Shaping a minibinder against YtxJ

The target is the bacillithiol system redox-active protein YtxJ from a Planctomycetota bacterium, or possibly one domain of it. The site is a partly hydrophobic stretch of helix, bordered by loops and charged side chains.

Target sequence: MTDNVDLPRLSSSEELAGLLELSRERPVMIFKHSTRCPISSFAEREFMDYVPAAAARGVHCVMVLVVEDRQLSLELAEALGVRHQSPQAILVKDRVAAWNDSHERVTSSALERAEAG

Starting binder, a helical protein of 63 residues: SPFRRWFNNLSEEEKKEELEKYIGHMEELKRLKEEGGDPDEIKDMASSMTEEDMKVMEEYLNK

Predicted structure:
Amino acid sequence: MTDNVDLPRLSSSEELAGLLELSRERPVMIFKHSTRCPISSFAEREFMDYVPAAAARGVHCVMVLVVEDRQLSLELAEALGVRHQSPQAILVKDRVAAWNDSHERVTSSALERAEAG
Amino acid sequence: SPFRRWFNNLSEEEKKEELEKYIGHMEELKRLKEEGGDPDEIKDMASSMTEEDMKVMEEYLNK
Repeated sequence: MTDNVDLPRLSSSEELAGLLELSRERPVMIFKHSTRCPISSFAEREFMDYVPAAAARGVHCVMVLVVEDRQLSLELAEALGVRHQSPQAILVKDRVAAWNDSHERVTSSALERAEAG
Repeated sequence: SPFRRWFNNLSEEEKKEELEKYIGHMEELKRLKEEGGDPDEIKDMASSMTEEDMKVMEEYLNK
């Protein structure tokens, strides 16, 4: 039931362009997730714990599957100038990456601190 | 580590699910290296888990 929270998955270059434009209006928090990696499972739980309150604050949260959509994941890294990693969270404001972090450092509290700062 | 604490608090069924992901990840990485796969993909896969994270999984696998 709660796993059915509508978290959009980025799946095309057109959607990426739209996401960057949206970041001019509201903060965007992107989570790059690997479906094949336990540390990414940990980070996914942390990200999903962050999402409800963040969405209520107006943050647009979105997921990218780095195995299934590798080319898009690399396009995202190039567009934002952030080295491709997974798991990785990236905060986007005004079309630029304002913050990113990776691996076990992707926690609910880190996401909240990045958003606030 | 936050990953170690999180993993240790999973149910046994959830731990087995994560172990299956780990084994698949390591098998695919090995296959790519042996078959001469894309060096960048190999690097990305190899760097997705730290040595500590792998140690947590290996400890469980060997129990």

At the outset, the binder gathers around the target's Pro38, Ile39, Ser41 and Phe42, while its third helix reaches the target's Arg70, His84 and His103. Every structure here, like every verdict on whether a replacement strengthens, weakens or maintains binding, comes from computation rather than measurement. Replacements are always in the binder, and each design is built from, and compared with, the best design so far.

1. Problem: What happens with phenylalanine in place of Pro2, glutamate in place of Asp53 and proline in place of Met57? Pro2, in the first helix, rests on the target's Phe42. In the fourth helix, Asp53 touches the target's Ile39 near its Glu104, and Met57 meets its Pro38. Solution: The design is predicted to bind more weakly, and no reliable pose emerges. Proline can disrupt a helix, but the effects of these replacements cannot be separated.

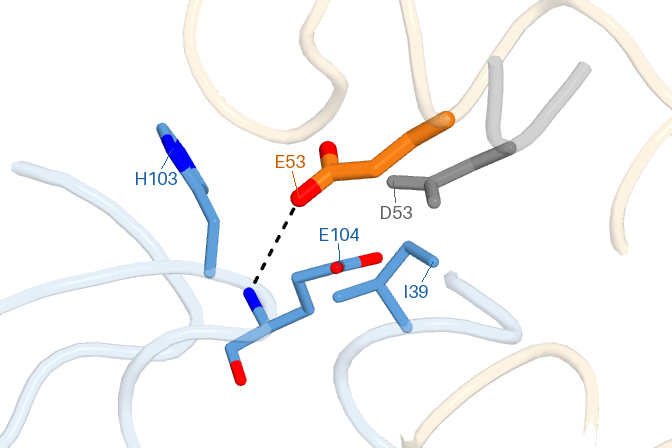
Glutamate in place of Asp53 near the target's Ile39, His103 and Glu104, with the old side chain gray, the new one orange and target residues blue. In every panel, a dashed line is a polar contact in that particular model; the text goes by what most predictions agree on, which may be fewer bonds.

2. Problem: What does glutamine do in place of Phe3? This first-helix ring lies against the target's Pro38, Ile39 and Phe42. Solution: The replacement is expected to reduce affinity, and the binder's placement becomes uncertain. A flexible, polar amide is probably a poor substitute for an aromatic ring on such a hydrophobic patch.

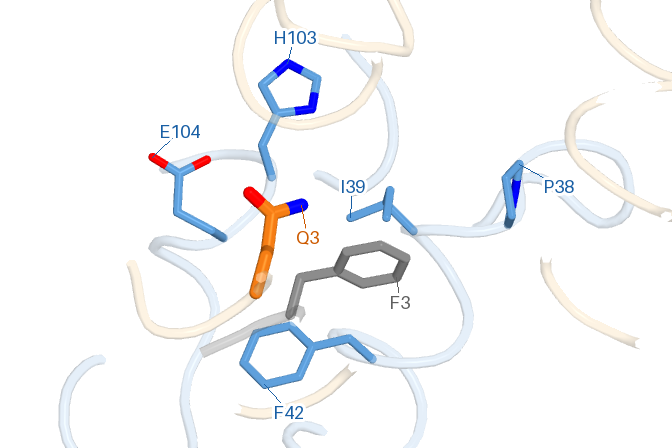
Glutamine in place of Phe3, with the target's Pro38, Ile39, Phe42, His103 and Glu104.

3. Problem: How does arginine fare in place of Tyr22, a second-helix residue that leans on the target's Pro38? Solution: It comes out behind in the prediction. Arginine still touches Pro38, but the first helix rearranges its contacts. Pro2 and Phe3 pick up the target's Thr107 and Glu104, respectively, while losing its Phe42 and Pro38, and Trp6 leaves its Ser41. Giving up that hydrophobic packing may be the cost.

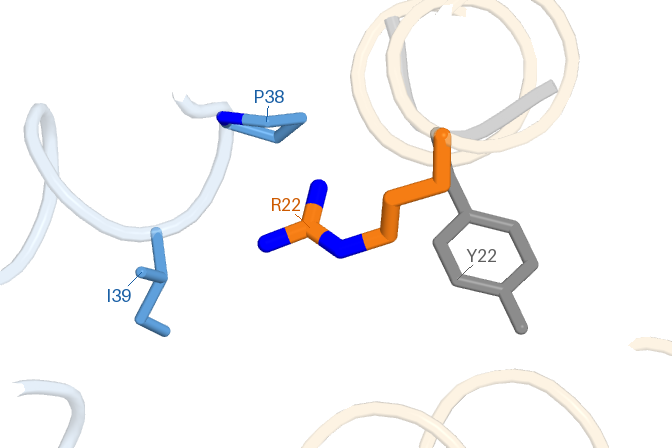
Arginine in place of Tyr22 beside the target's Pro38 and Ile39, with the old binder overlaid on the new pose.

4. Problem: What about serine in place of Asp53? The aspartate touches the target's Ile39 and sits close to its Glu104, which is also negative. Solution: Serine is expected to enhance affinity and is carried forward. It keeps the Ile39 contact, and the binder's Thr50 now touches Ile39 and hydrogen-bonds to Glu104. A small, neutral side chain likely relieves the repulsion without crowding its neighbors.

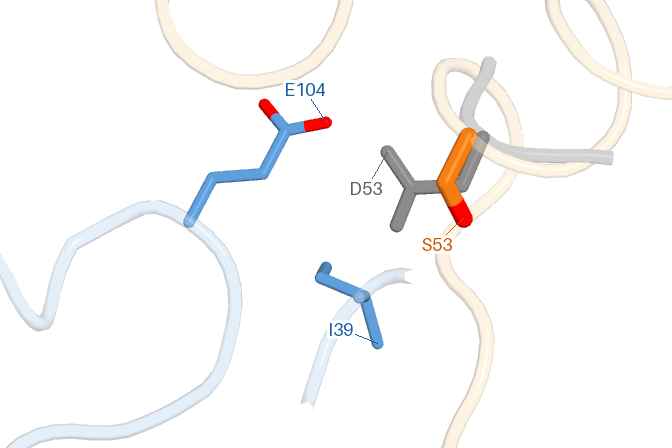
Serine in place of Asp53, with the target's Ile39 and Glu104.

5. Problem: What follows from tyrosine in place of Glu52, a fourth-helix residue now lying against the target's Glu104? Solution: The design is predicted to bind much more weakly. Tyrosine finds no lasting partner, and in the preceding loop Met49 loses the target's Pro38 and Thr50 its Ile39. The ring may unsettle that loop. Evidently, removing an acid near Glu104 is no guarantee of a predicted gain.

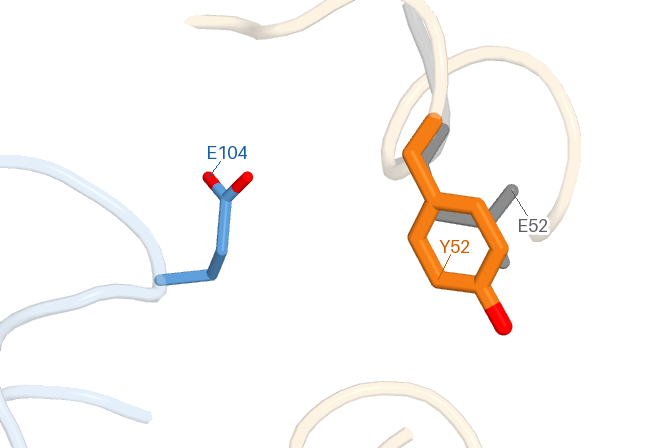
Tyrosine in place of Glu52, with the target's Glu104.

6. Problem: How does tyrosine behave in place of Phe3, which at this stage contacts the target's Pro38, Ile39, Phe42 and Glu104? Solution: The replacement is predicted to diminish binding sharply. The ring keeps Ile39 and Phe42 but loses Pro38 and Glu104, and the binder's Met49 parts from the target's Cys37 and Pro38. Tyrosine adds only a hydroxyl, so the spot may lack either room or a polar partner for it.

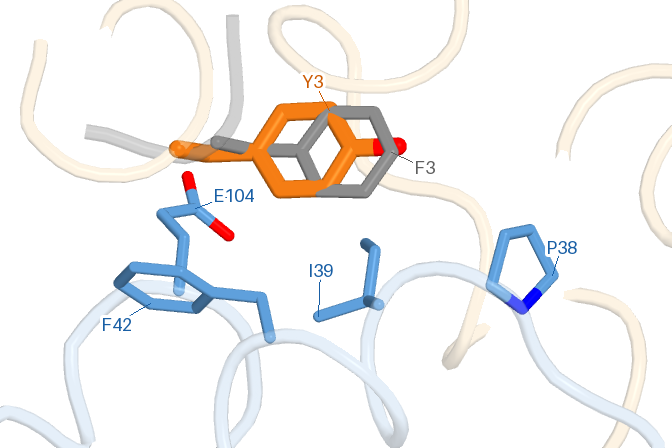
Tyrosine in place of Phe3, with the target's Pro38, Ile39, Phe42 and Glu104.

7. Problem: And leucine in place of Phe3, facing the same Pro38, Ile39, Phe42 and Glu104 on the target? Solution: Leucine is expected to hurt. It reaches Phe42 and Glu104 but misses Pro38 and Ile39, and Met49 again loses the target's Cys37 and Pro38. Being hydrophobic seems insufficient here: the smaller, branched side chain probably cannot span the patch as a flat ring does.

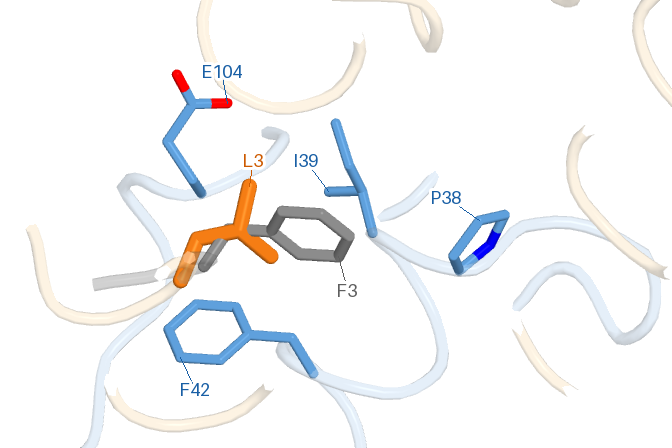
Leucine in place of Phe3, with the target's Pro38, Ile39, Phe42 and Glu104.

8. Problem: What is the effect of tyrosine in place of Glu41? This third-helix glutamate lies against the target's Arg70. Solution: Tyrosine is predicted to boost binding and joins the best design so far. The partner is still Arg70, so the contacts alone do not explain the gain. An aromatic ring may offer arginine a broader surface, perhaps with a cation–π attraction, whereas the glutamate showed no salt bridge that could be lost.

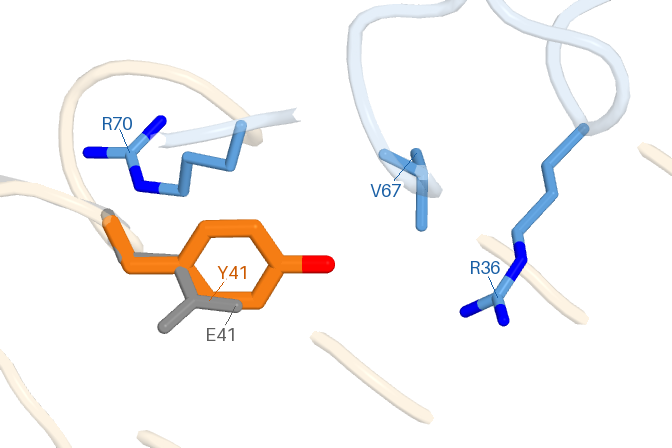
Tyrosine in place of Glu41, with the target's Arg36, Val67 and Arg70.

9. Problem: How does arginine compare in place of Lys21? From the second helix, the lysine touches the target's Pro38 and hydrogen-bonds to its Ser41. Solution: Arginine is expected to reduce affinity. Yet it keeps those interactions, adds a hydrogen bond to the backbone of the target's Thr35, and touches its Arg36 and Cys37. The contacts leave the loss unexplained, a reminder that touching more of the target need not improve a prediction.

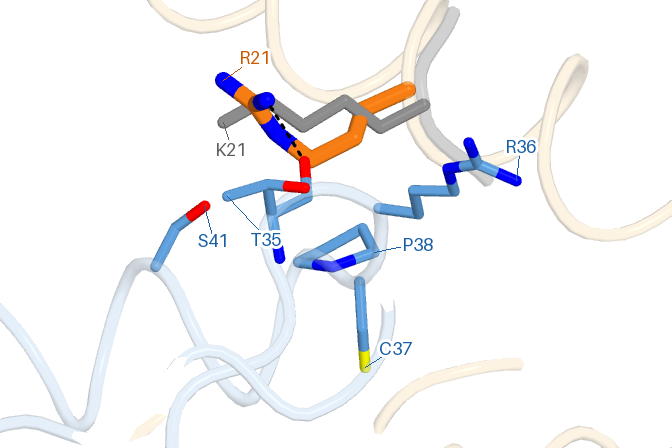
Arginine in place of Lys21, with the target's Thr35, Arg36, Cys37, Pro38 and Ser41.

10. Problem: What comes of combining lysine in place of Glu13, glutamine in place of His25 and aspartate in place of Ser47? In the second helix, Glu13 has no regular target partner and His25 only grazes the target's Arg36. In the third, Ser47 makes a backbone hydrogen bond with the target's His103. Solution: The design comes out ahead in the prediction, and all three replacements stay. Gln25 settles against the target's Arg36 and Cys37, Asp47 forms a salt bridge with its Arg83, and Lys13 remains unengaged. The new contacts may outweigh Tyr22 and Met49 leaving the target's Pro38, and Met49 its Cys37, but no single replacement can claim the credit.

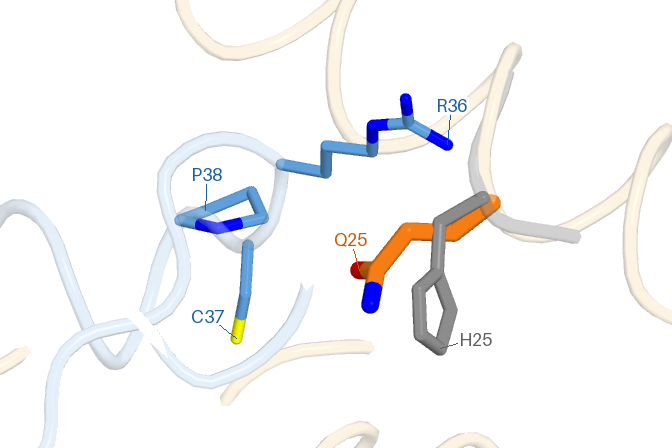
Glutamine in place of His25, with the target's Arg36, Cys37 and Pro38.

11. Problem: With those changes present, what does aspartate do in place of Ser53, which touches the target's Ile39? Solution: The reversal is predicted to diminish binding. The Ile39 contact survives, but negative charge returns beside the target's Glu104. Elsewhere, Asp47 gains a backbone hydrogen bond with the target's His103, and Gln25 loses its Arg36. Aspartate now trails serine in two settings, which supports repulsion as the explanation.

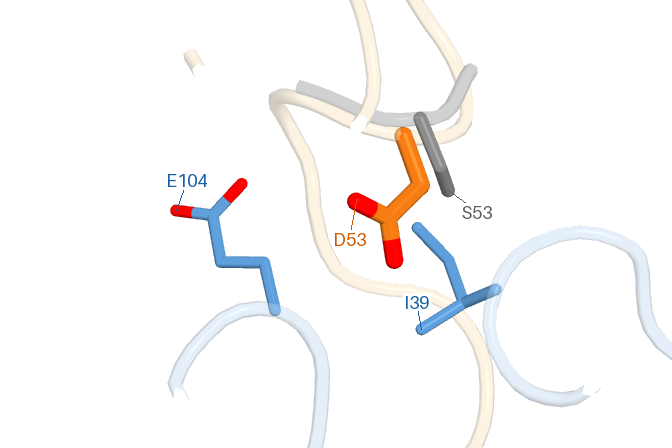
Aspartate in place of Ser53, with the target's Ile39 and Glu104.

12. Problem: What happens with tryptophan in place of Glu18, a second-helix residue that hydrogen-bonds to the target's Ser41? Solution: The design falls far behind in the prediction. Tryptophan lies on the target's Pro38 and hydrogen-bonds to its backbone, and Tyr22 regains Pro38 as Phe3 loses it. Neither position 18 nor Lys21 now bonds to Ser41, with the lysine turning to the backbone of the target's Thr35. The bulky ring probably disrupts both the polar anchor and the packing beside it.

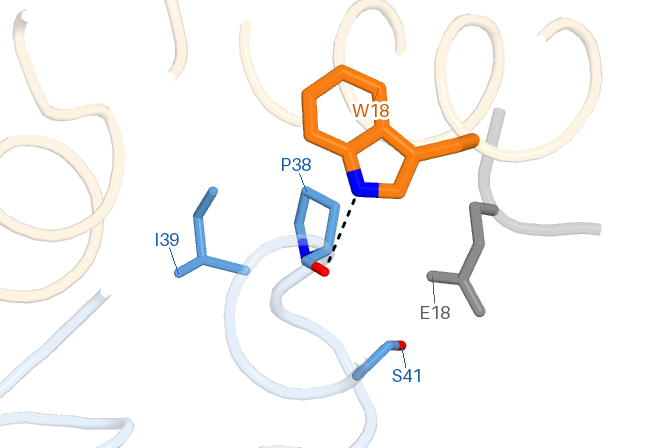
Tryptophan in place of Glu18, with the target's Pro38, Ile39 and Ser41.

13. Problem: How does the binder fare with phenylalanine in place of both Glu18 and Gln25, plus tyrosine in place of Ser53? On the target, Glu18 bonds to Ser41, Gln25 meets Arg36 and Cys37, and Ser53 touches Ile39. Solution: Together they are expected to hurt. Both phenylalanines reach the target's Pro38, Phe25 and Tyr53 retain the old partners, and the binder's Asp38 gains a salt bridge with the target's Arg70. However, position 18 loses its hydrogen bond, and Pro2, Phe3 and Trp6 leave the target's Phe42, Pro38 and Ser41, respectively. The rings may collectively displace the first helix, though none can be singled out.

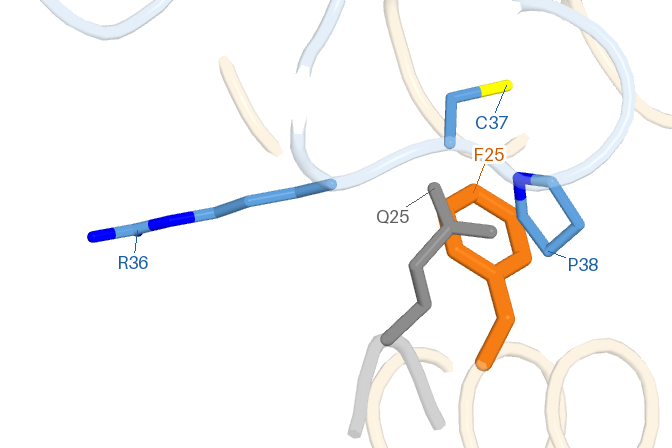
Phenylalanine in place of Gln25, with the target's Arg36, Cys37 and Pro38.

14. Problem: What does tryptophan bring in place of Phe3, which sits on the target's Pro38, Ile39 and Phe42? Solution: It is expected to reduce affinity greatly. The larger ring keeps Ile39 and Phe42 but trades packing on Pro38 for a hydrogen bond to its backbone. Smaller, larger and more polar replacements have all fared worse here, suggesting a close match to phenylalanine's shape.

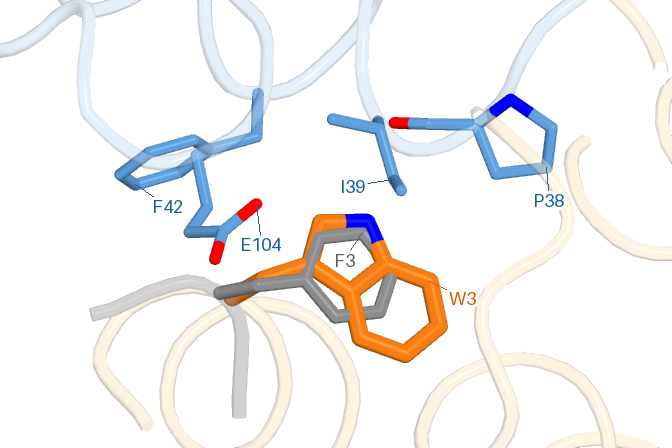
Tryptophan in place of Phe3, with the target's Pro38, Ile39, Phe42 and Glu104.

15. Problem: What changes with glutamine in place of Glu18, the hydrogen-bond partner of the target's Ser41? Solution: Predicted binding is essentially unchanged, and glutamate stays. Glutamine has nearly the same shape and also bonds to Ser41, so size and hydrogen bonding probably matter more here than charge.

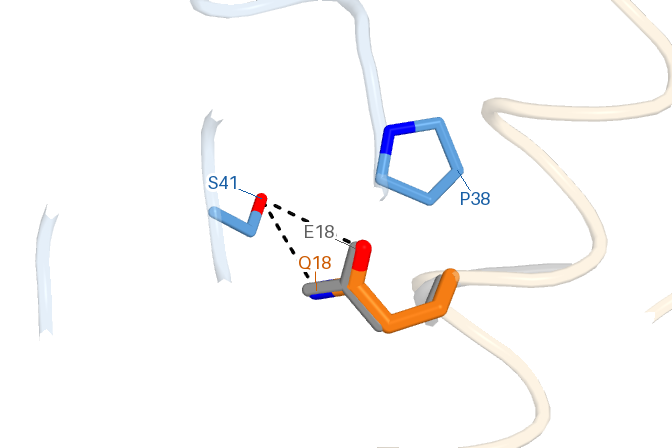
Glutamine in place of Glu18, with the target's Pro38 and Ser41.

16. Problem: How does histidine perform in place of Ser53, next to the target's Ile39? Solution: The design is predicted to bind far more weakly. Histidine touches the target's Pro38 as well as Ile39, and the binder's Glu28 gains a salt bridge with the target's Arg36. These gains do not account for the drop, though a ring may be too bulky where serine fits.

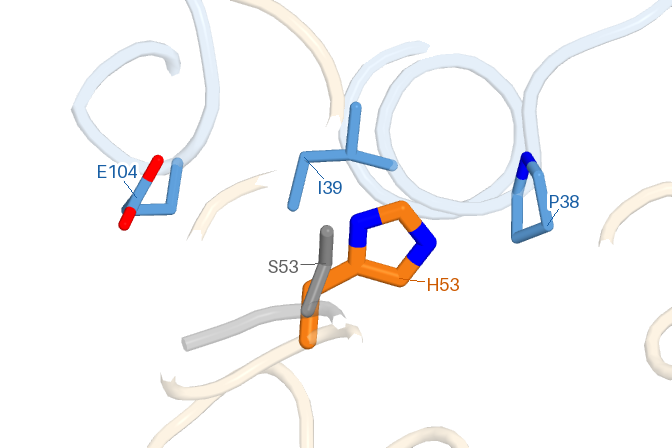
Histidine in place of Ser53, with the target's Pro38, Ile39 and Glu104.

The best overall is design 10, which carries Lys13, Gln25, Tyr41, Asp47 and Ser53. It comes out far ahead of the starting binder in the prediction, with a confidently modelled interface.

Final sequence: SPFRRWFNNLSEKEKKEELEKYIGQMEELKRLKEEGGDPDYIKDMADSMTEESMKVMEEYLNK

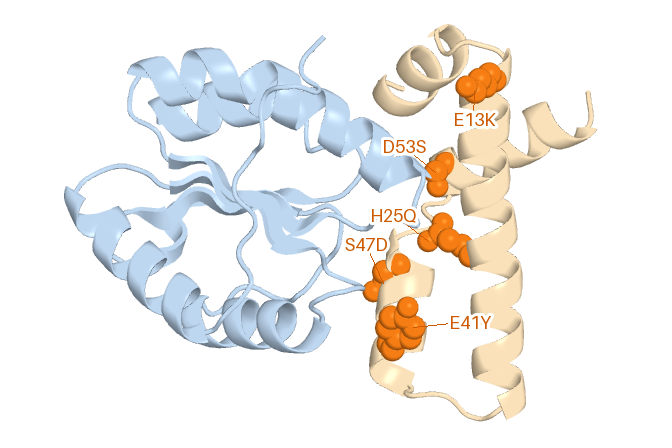
The whole final complex, with the target pale blue, the binder pale orange and side chains that differ from the start shown as orange spheres.

So what does this target want? The predictions favor hydrophobic cover for its Pro38, Ile39 and Phe42, centered on the binder's Phe3 and accompanied by Pro2, Trp6 and Met57. For the target's Ser41, they favor glutamate or glutamine at binder position 18, alongside lysine rather than arginine at 21. Position 53 does best with small, neutral serine near the target's Ile39 and Glu104.

Around the edge, the predictions favor tyrosine at binder position 41 against the target's Arg70, which also forms a salt bridge with the binder's Asp44. Gln25 by the target's Arg36 and Cys37, and Asp47 opposite its Arg83, belong to the preferred design, although their support comes only as a group with Lys13.

The predictions argue against replacing the binder's Phe3, putting aspartate or histidine at 53, or introducing tryptophan at 18, arginine at 22 or tyrosine at 52. Above all, they favor preserving the fit around the target's Pro38 and Ser41 over collecting extra contacts.